# Designing a minibinder against ribosomal protein L45: a residue-by-residue walkthrough

The residue to look at first on this target is a tryptophan. It sits on a helix, and its broad, greasy ring lies beside a hydrophobic patch, with acidic side chains scattered around it. A binder here has to satisfy both characters at once.

The target is the 39S ribosomal protein L45 from Thermodesulfobacteriota, possibly one domain of it. The binder is a 90-residue minibinder. Structures and binding effects alike were computed by a model, and nothing was measured.

Target sequence: MTFDPAPGGWGAGNYVPSGASASPAVSWPPGFDPEEFLKGATTIYTRLQTSWDKRDIEDIRMFTSPEVFAEIQRQAKEDPTPGKTELLMINPSIVEARDVGNQTVVSVRYDVTLREDTDTVAKQVLELWHFSRDRNNPNDFWMLEGIQQME

Starting binder: SEEEEEQRRLLRELYKEVLEVAKAKGREEELFRLYSEASLKLFRERGGRGEVFVVLESESRNRLRIFPMRNVEKMRRMRRVFREFLERLR

Modelled complex:
Amino acid sequence: MTFDPAPGGWGAGNYVPSGASASPAVSWPPGFDPEEFLKGATTIYTRLQTSWDKRDIEDIRMFTSPEVFAEIQRQAKEDPTPGKTELLMINPSIVEARDVGNQTVVSVRYDVTLREDTDTVAKQVLELWHFSRDRNNPNDFWMLEGIQQME
Amino acid sequence: SEEEEEQRRLLRELYKEVLEVAKAKGREEELFRLYSEASLKLFRERGGRGEVFVVLESESRNRLRIFPMRNVEKMRRMRRVFREFLERLR
């Protein structure tokens, strides 16, 4: 599935939860489709990393909460020089998806192999990304709420 | 503030210790789930908005990064979570 950042999220709909590869013992919120979510998860990771490399923060704004965006904007102002990141492998898996107040929050583990700038040695990166969406508007975009570097 | 910096330092040191022990015992996945869940609990207390709690940030300018938590009370609560997990590992 091609990830589309336009209104309506990334293919979410009125899906029943399934026991996809994300976490076999975990039940999903009503209407959440973990397999469909994971198809978009690789695309959004790639897009946001590419936009950060270019320091294209307006592209990033479209998929981030105001608090996350404010921090990204601050960092880009302090360090505006573009970078280069080659994404060699991106392996997303869902750690948790649950309803929190008005929102569905999905926590995604990303196991990534990448190479930075002129480095010749690839490195492994483990990150946990948190996305949210209003649970009553399943066609809205998933918004990035936070990134935790796990190691 | 000086208190924020100190609490963040203590939290980073504790997390690095917990991660090292968890890796040695093959239980880093449990740690990552614990960290995620504790962070989401703190996030939920603000109605599903605001920043997610961050303990480590990448030193690489190529990483998309999140600003470290500034709330001392939340940092102390997270330290308690990590200490309890560390004791279960031992």

In the starting model, the binder's loop residue Leu64 packed on the target's Trp52, Leu48, Ile72 and Ile147. Next to it, the binder's Arg61 paired with the target's Asp79. The binder's helix 2 covered the target's strands, with Phe32 and Tyr35 both on the target's Met150. Each step below was tried on the current lead.

## Step 1: Glu29, Phe32 and Leu56

Scored glutamate 29 to lysine, phenylalanine 32 to isoleucine and leucine 56 to glycine. Verdict: a predicted loss, so the starting design stayed the current lead. On helix 2, Glu29 had formed a salt bridge with the target's Arg109, while Lys29 found no steady partner. Phe32 had packed on the target's Leu126 and Met150, and Ile32 kept only Met150. Loop residue 56 hardly met the target's Gln149 in either form. A likely factor is charge, since lysine cannot pair with an arginine.

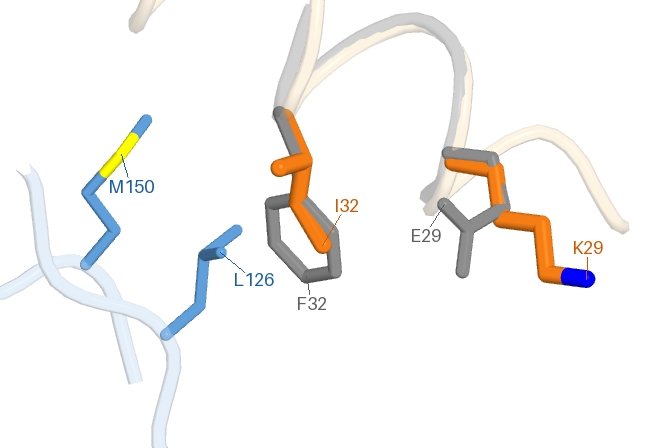
Phenylalanine 32 to isoleucine and glutamate 29 to lysine near the target's Leu126 and Met150, with the old side chains in gray, the new ones in orange and the target's residues in blue. Throughout, dashed lines are the polar contacts of just the one model drawn; some don't hold up in repeat predictions, and the text doesn't count them.

## Step 2: Leu56, Ser58 and Asn62

Leucine 56 to isoleucine, serine 58 to threonine and asparagine 62 to arginine in the binder are together expected to lower affinity for the target. The lead was unchanged. In its loop, Asn62 had used its side chain to hydrogen-bond the target's Thr85, Asp117 and the backbone of Lys84. Arg62 exchanged that network for a salt bridge with Asp117, and came close to the target's Arg55. Ile56 packed on the target's Glu151, and Thr58 lost Ser58's packing on Gln149. The new salt bridge probably did not repay the lost hydrogen bonds.

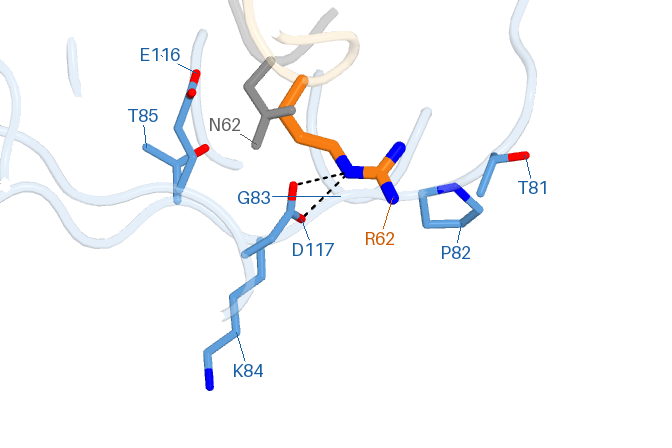
Asparagine 62 to arginine, with the target's Thr81, Pro82, Gly83, Lys84, Thr85, Glu116 and Asp117.

## Step 3: Arg49, Arg61 and Leu64

Arginine 49 to phenylalanine, arginine 61 to glutamine and leucine 64 to histidine were evaluated for their effect on binding to the target, and the predicted call is strongly unfavorable. The lead held. All three are loop positions. Arg49 had no steady contact, but Arg61 held the target's Asp79 by a salt bridge, and Leu64 filled the patch around Trp52. The model could not place the three new side chains reliably, so their contacts can't be read. The loss would fit glutamine lacking the charge to pair with Asp79 and histidine being too polar for a greasy patch.

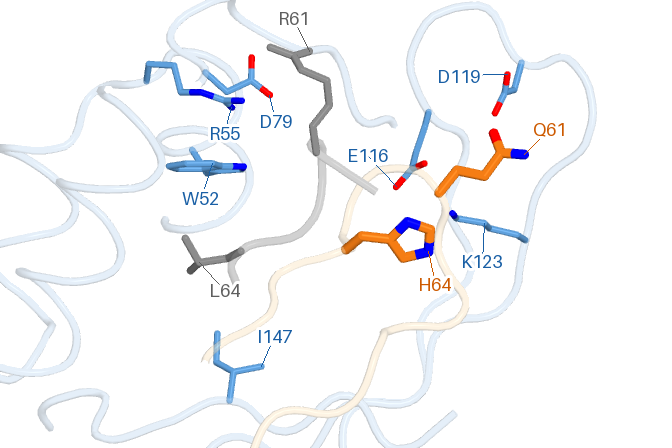
Leucine 64 to histidine and arginine 61 to glutamine, with the target's Trp52, Arg55, Asp79, Glu116, Asp119, Lys123 and Ile147.

## Step 4: Tyr35, Glu51 and Val54

With tyrosine 35 to phenylalanine, glutamate 51 to alanine and valine 54 to asparagine, predicted binding comes out far stronger than for the current lead. All three replacements were carried forward as the new lead. On helix 2, Phe35 packed on the target's Gln148 and Met150 just as Tyr35 had. In the loop, Asn54 gained a side-chain hydrogen bond to the backbone of the target's Gln149, where Val54 had no steady contact. Glu51 had sat near the target's Glu67 and Glu145, and Ala51 removed that like charge, which may have helped. The share of each replacement is unknown.

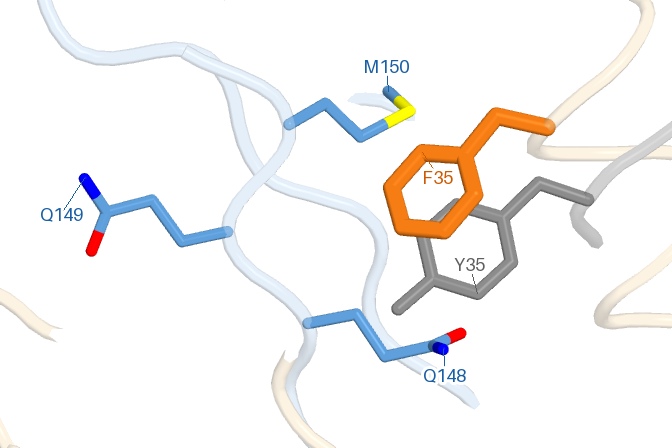
Tyrosine 35 to phenylalanine, with the target's Gln148, Gln149 and Met150.

## Step 5: Tyr15 and Val52

Scored tyrosine 15 to phenylalanine and valine 52 to leucine. Verdict: a large predicted loss, and the lead from step 4 remained. On helix 1, Phe15 still packed on the target's Met150 but no longer hydrogen-bonded its backbone, as Tyr15 had. In the loop, Val52 had packed on the target's His130 and Gln148, whereas Leu52 made only light contacts nearby. The missing hydroxyl of residue 15 is a plausible contributor.

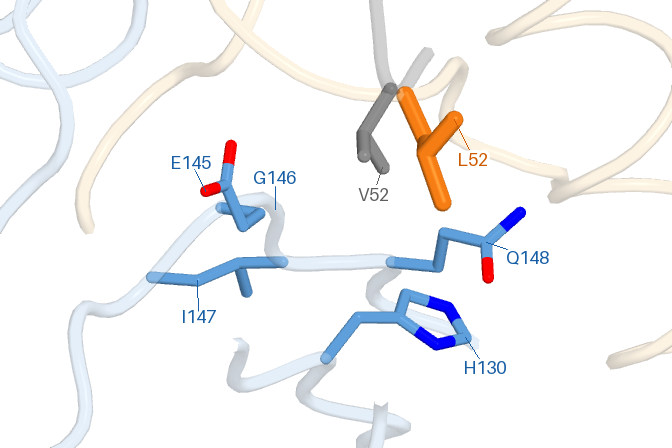
Valine 52 to leucine, with the target's His130, Glu145, Gly146, Ile147 and Gln148.

## Step 6: Phe67 and Pro68

Phenylalanine 67 to tryptophan and proline 68 to lysine in the binder are expected to lower affinity for the target. The lead was kept. In this loop, Phe67 had packed on the target's Val68, Glu71, Ile72 and Ile147. Trp67 only grazed Glu71. Lys68 did gain a salt bridge with Glu71, but that apparently did not make up for the hydrophobic packing lost next door.

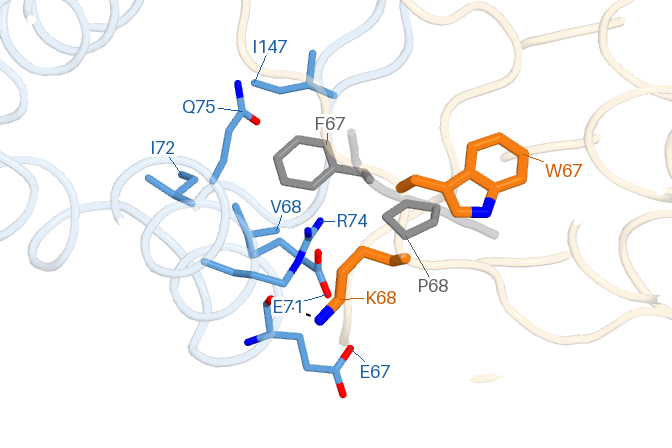
Phenylalanine 67 to tryptophan and proline 68 to lysine, with the target's Glu67, Val68, Glu71, Ile72, Arg74, Gln75 and Ile147.

## Step 7: Gly48, Phe53 and Arg79

Glycine 48 to proline, phenylalanine 53 to methionine and arginine 79 to alanine were evaluated for their effect on binding to the target, and the predicted call is unfavorable. The lead did not change. Loop residue Gly48 had a backbone hydrogen bond to the target's Ser132. Pro48 packed on Ser132, Gln103 and Glu145 instead, without that bond. Met53 gained a backbone hydrogen bond to the target's Gln148, and residue 79, on helix 3, touched nothing steadily before or after. Proline's stiffness may have cost more than its packing returned, as Gly50 also lost its backbone bond to Glu145.

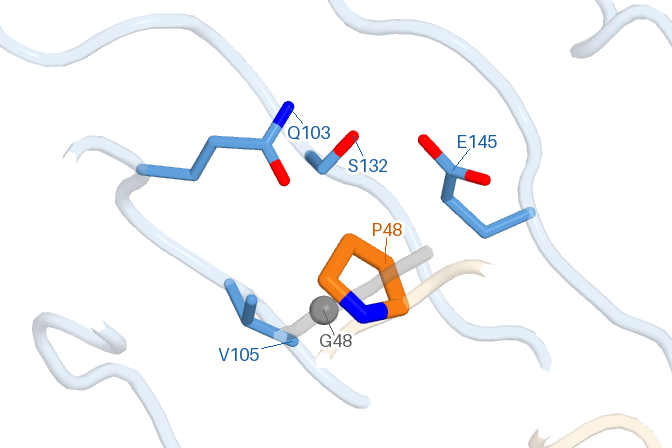
Glycine 48 to proline, with the target's Gln103, Val105, Ser132 and Glu145.

## Step 8: Ala51 and Arg63

With alanine 51 to aspartate and arginine 63 to lysine, predicted binding comes out far weaker than for the current lead, which stayed in place. Both sit in the loop. Lys63 reproduced every contact of Arg63: hydrogen bonds to the target's Tyr45 and Gln49, and a salt bridge with Glu127. Asp51 had no steady contact, but it returned a negative charge to the neighborhood of the target's Glu67, a possible reason for the loss.

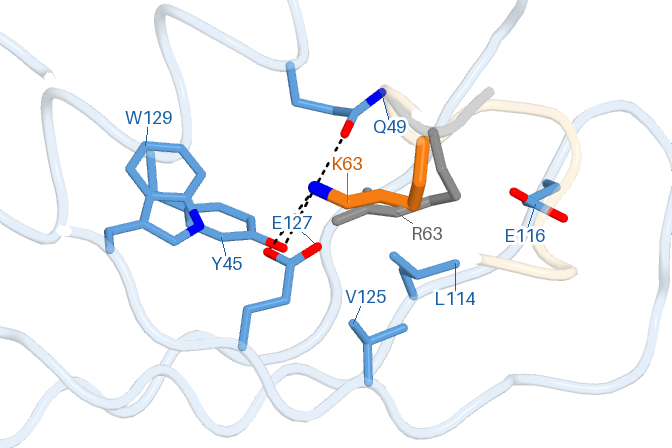
Arginine 63 to lysine, with the target's Tyr45, Gln49, Leu114, Glu116, Val125, Glu127 and Trp129.

## Step 9: Ser39, Asn62 and Phe67

Scored serine 39 to leucine, asparagine 62 to tyrosine and phenylalanine 67 to tryptophan. Verdict: a large predicted loss, with no change of lead. On helix 2, Ser39 had hydrogen-bonded the target's Gln148, and Leu39 could only pack on it. In the loop, Tyr62 kept a hydrogen bond to the target's Asp117 but lost the side-chain bond to the backbone of Lys84. Trp67 bonded to Glu71 and packed on it and Gln75, leaving Val68, Ile72 and Ile147. Swapping a polar side chain for a greasy one at 39 probably hurt, though three changes came together.

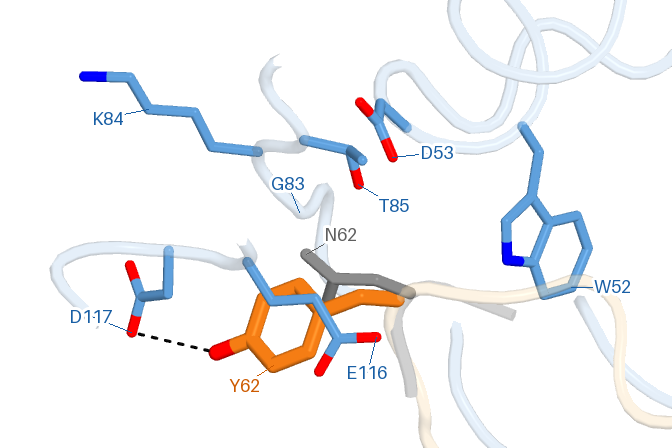
Asparagine 62 to tyrosine, with the target's Trp52, Asp53, Gly83, Lys84, Thr85, Glu116 and Asp117.

## Step 10: Leu19, Phe35 and Arg65

Leucine 19 to valine, phenylalanine 35 to asparagine and arginine 65 to tyrosine in the binder are expected to lower affinity for the target by a wide margin. The lead survived. On helix 1, residue 19 was only a light contact in both forms. On helix 2, Phe35 had packed on the target's Gln148 and Met150, and Asn35 just brushed Gln148. In the loop, Arg65 had a salt bridge with the target's Asp79 and a backbone hydrogen bond to Gln75, and Tyr65 held neither. Asparagine is likely too small and polar to cover Met150.

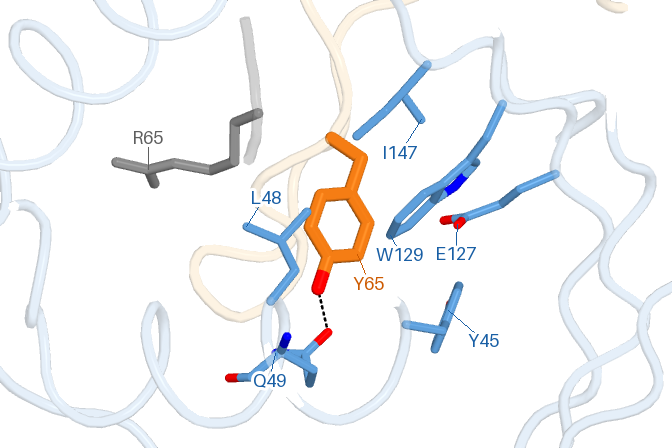
Arginine 65 to tyrosine, with the target's Tyr45, Leu48, Gln49, Glu127, Trp129 and Ile147.

## Step 11: Tyr15 and Val52

Tyrosine 15 to methionine and valine 52 to glutamine were evaluated for their effect on binding to the target, and the predicted call is unfavorable. The lead was retained. Met15 packed on the target's Met150 but, having no hydroxyl, lost Tyr15's hydrogen bond to its backbone, which may explain part of the result. Gln52 packed on the target's Gly146 and gave up His130 and Gln148. Elsewhere, the binder's Lys23 lost its salt bridge with Glu151.

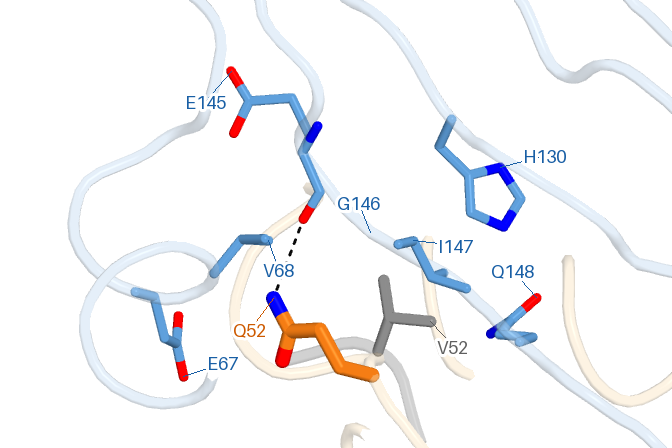
Valine 52 to glutamine, with the target's Glu67, Val68, His130, Glu145, Gly146, Ile147 and Gln148.

## Step 12: Leu40 and Val52

With leucine 40 to valine and valine 52 to leucine, predicted binding comes out stronger than for the current lead. Both replacements were carried forward as the new lead. On helix 2, Val40 still packed on the target's Glu96 but let go of Ser107. In the loop, Leu52 packed on His130 and Gln148, as Val52 had. These contacts do not explain the gain. Leucine 52 had also appeared in step 5, beside the loss of Tyr15's hydroxyl, so its effect cannot be judged apart from its partners.

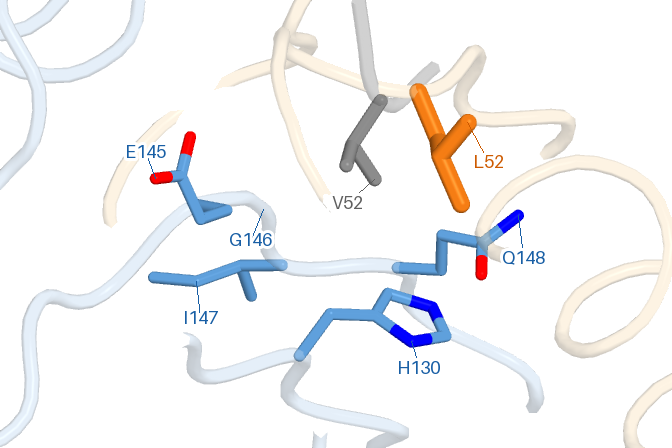
Valine 52 to leucine, with the target's His130, Glu145, Gly146, Ile147 and Gln148.

## Step 13: Phe32, Ser39 and Arg63

Scored phenylalanine 32 to tyrosine, serine 39 to alanine and arginine 63 to tyrosine. Verdict: a large predicted loss, so the step 12 design remained the lead. Tyr32 gained a hydrogen bond to the target's Glu151 but lost its packing on Met150. Ala39 dropped the hydrogen bond to Gln148. Tyr63 packed on the target's Val125 and gave up Tyr45, Gln49 and the salt bridge with Glu127. An uncharged side chain at 63 cannot replace that last interaction, a probable part of the cost.

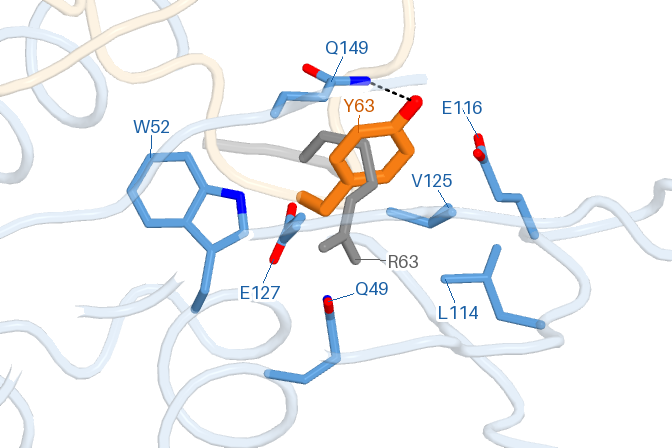
Arginine 63 to tyrosine, with the target's Gln49, Trp52, Leu114, Glu116, Val125, Glu127 and Gln149.

## Step 14: Arg44, Arg46 and Phe67

Arginine 44 to glutamine, arginine 46 to aspartate and phenylalanine 67 to histidine in the binder are expected to leave affinity for the target about where it was. The lead was not replaced. On helix 2, Arg44 had paired with the target's Glu96 while crowding the like-charged Arg98. Gln44 hydrogen-bonded both. Residue 46 had no steady contact in either form. His67 kept Glu71 but lost Val68 and Ile72. Relief of the charge clash at 44 may have offset that lost packing.

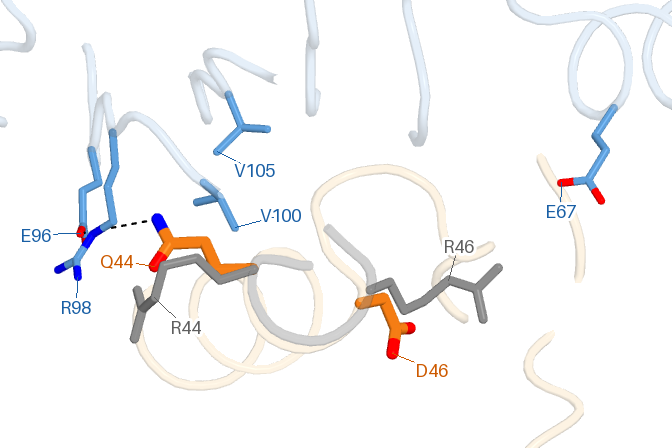
Arginine 44 to glutamine and arginine 46 to aspartate, with the target's Glu67, Glu96, Arg98, Val100 and Val105.

## Step 15: Gly48, Asn54 and Ser60

Glycine 48 to alanine, asparagine 54 to leucine and serine 60 to threonine were evaluated for their effect on binding to the target, and the predicted call is strongly unfavorable. The lead stood. All three loop positions lost a hydrogen bond: Gly48 to the target's Ser132, Asn54 to the backbone of Gln149, and Ser60 to Glu116. Thr60 still packed on Glu116, and Leu54 barely met Gln149. The combined loss of polar contacts is the likeliest reason, with no way to rank the three.

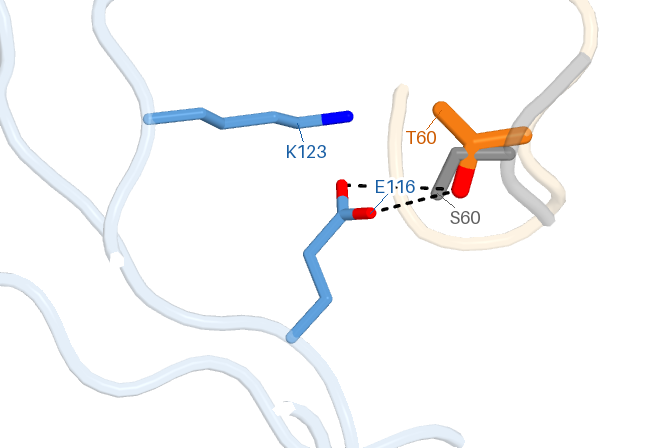
Serine 60 to threonine, with the target's Glu116 and Lys123.

## The overall best

The best design was the lead from step 12. It carries phenylalanine 35, alanine 51 and asparagine 54 from step 4, plus valine 40 and leucine 52, and is predicted to bind far more strongly than the start.

Final binder: SEEEEEQRRLLRELYKEVLEVAKAKGREEELFRLFSEASVKLFRERGGRGALFNVLESESRNRLRIFPMRNVEKMRRMRRVFREFLERLR

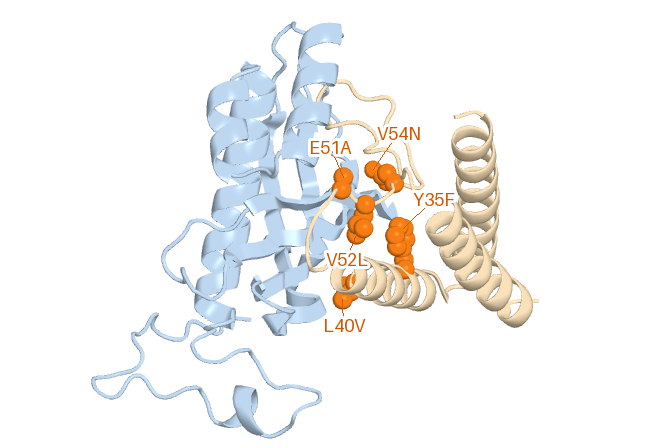
The whole final complex, with the target in pale blue, the binder in pale orange and the side chains that differ from the start as orange spheres.

## What this target wants from a binder

The predictions favor a greasy core with precise polar contacts around it. Leu64 belongs against Trp52, and Phe67 against Val68 and Ile72: tryptophan at 67 appeared only in losing sets, while histidine appeared in a neutral one. On helix 2, they favor aromatic residues at 32 and 35 to cover Met150, with phenylalanine the safer choice at both.

Around that core, they favor arginine at 61, 63 and 65, facing the target's acidic Asp79 and Glu127, and glutamate at 29, facing Arg109. Position 44 seems to tolerate arginine or glutamine. Small hydrogen-bonding residues suit 39, 54, 60 and 62, as does tyrosine at 15. Glycine looks best at 48.

What to avoid is negative charge at 51, near Glu67, and bulk or grease where a side chain now makes a hydrogen bond. Most replacements were tested in groups, so these are leanings, not isolated effects. The valine 40 and leucine 52 pair is best kept together until each is tested alone.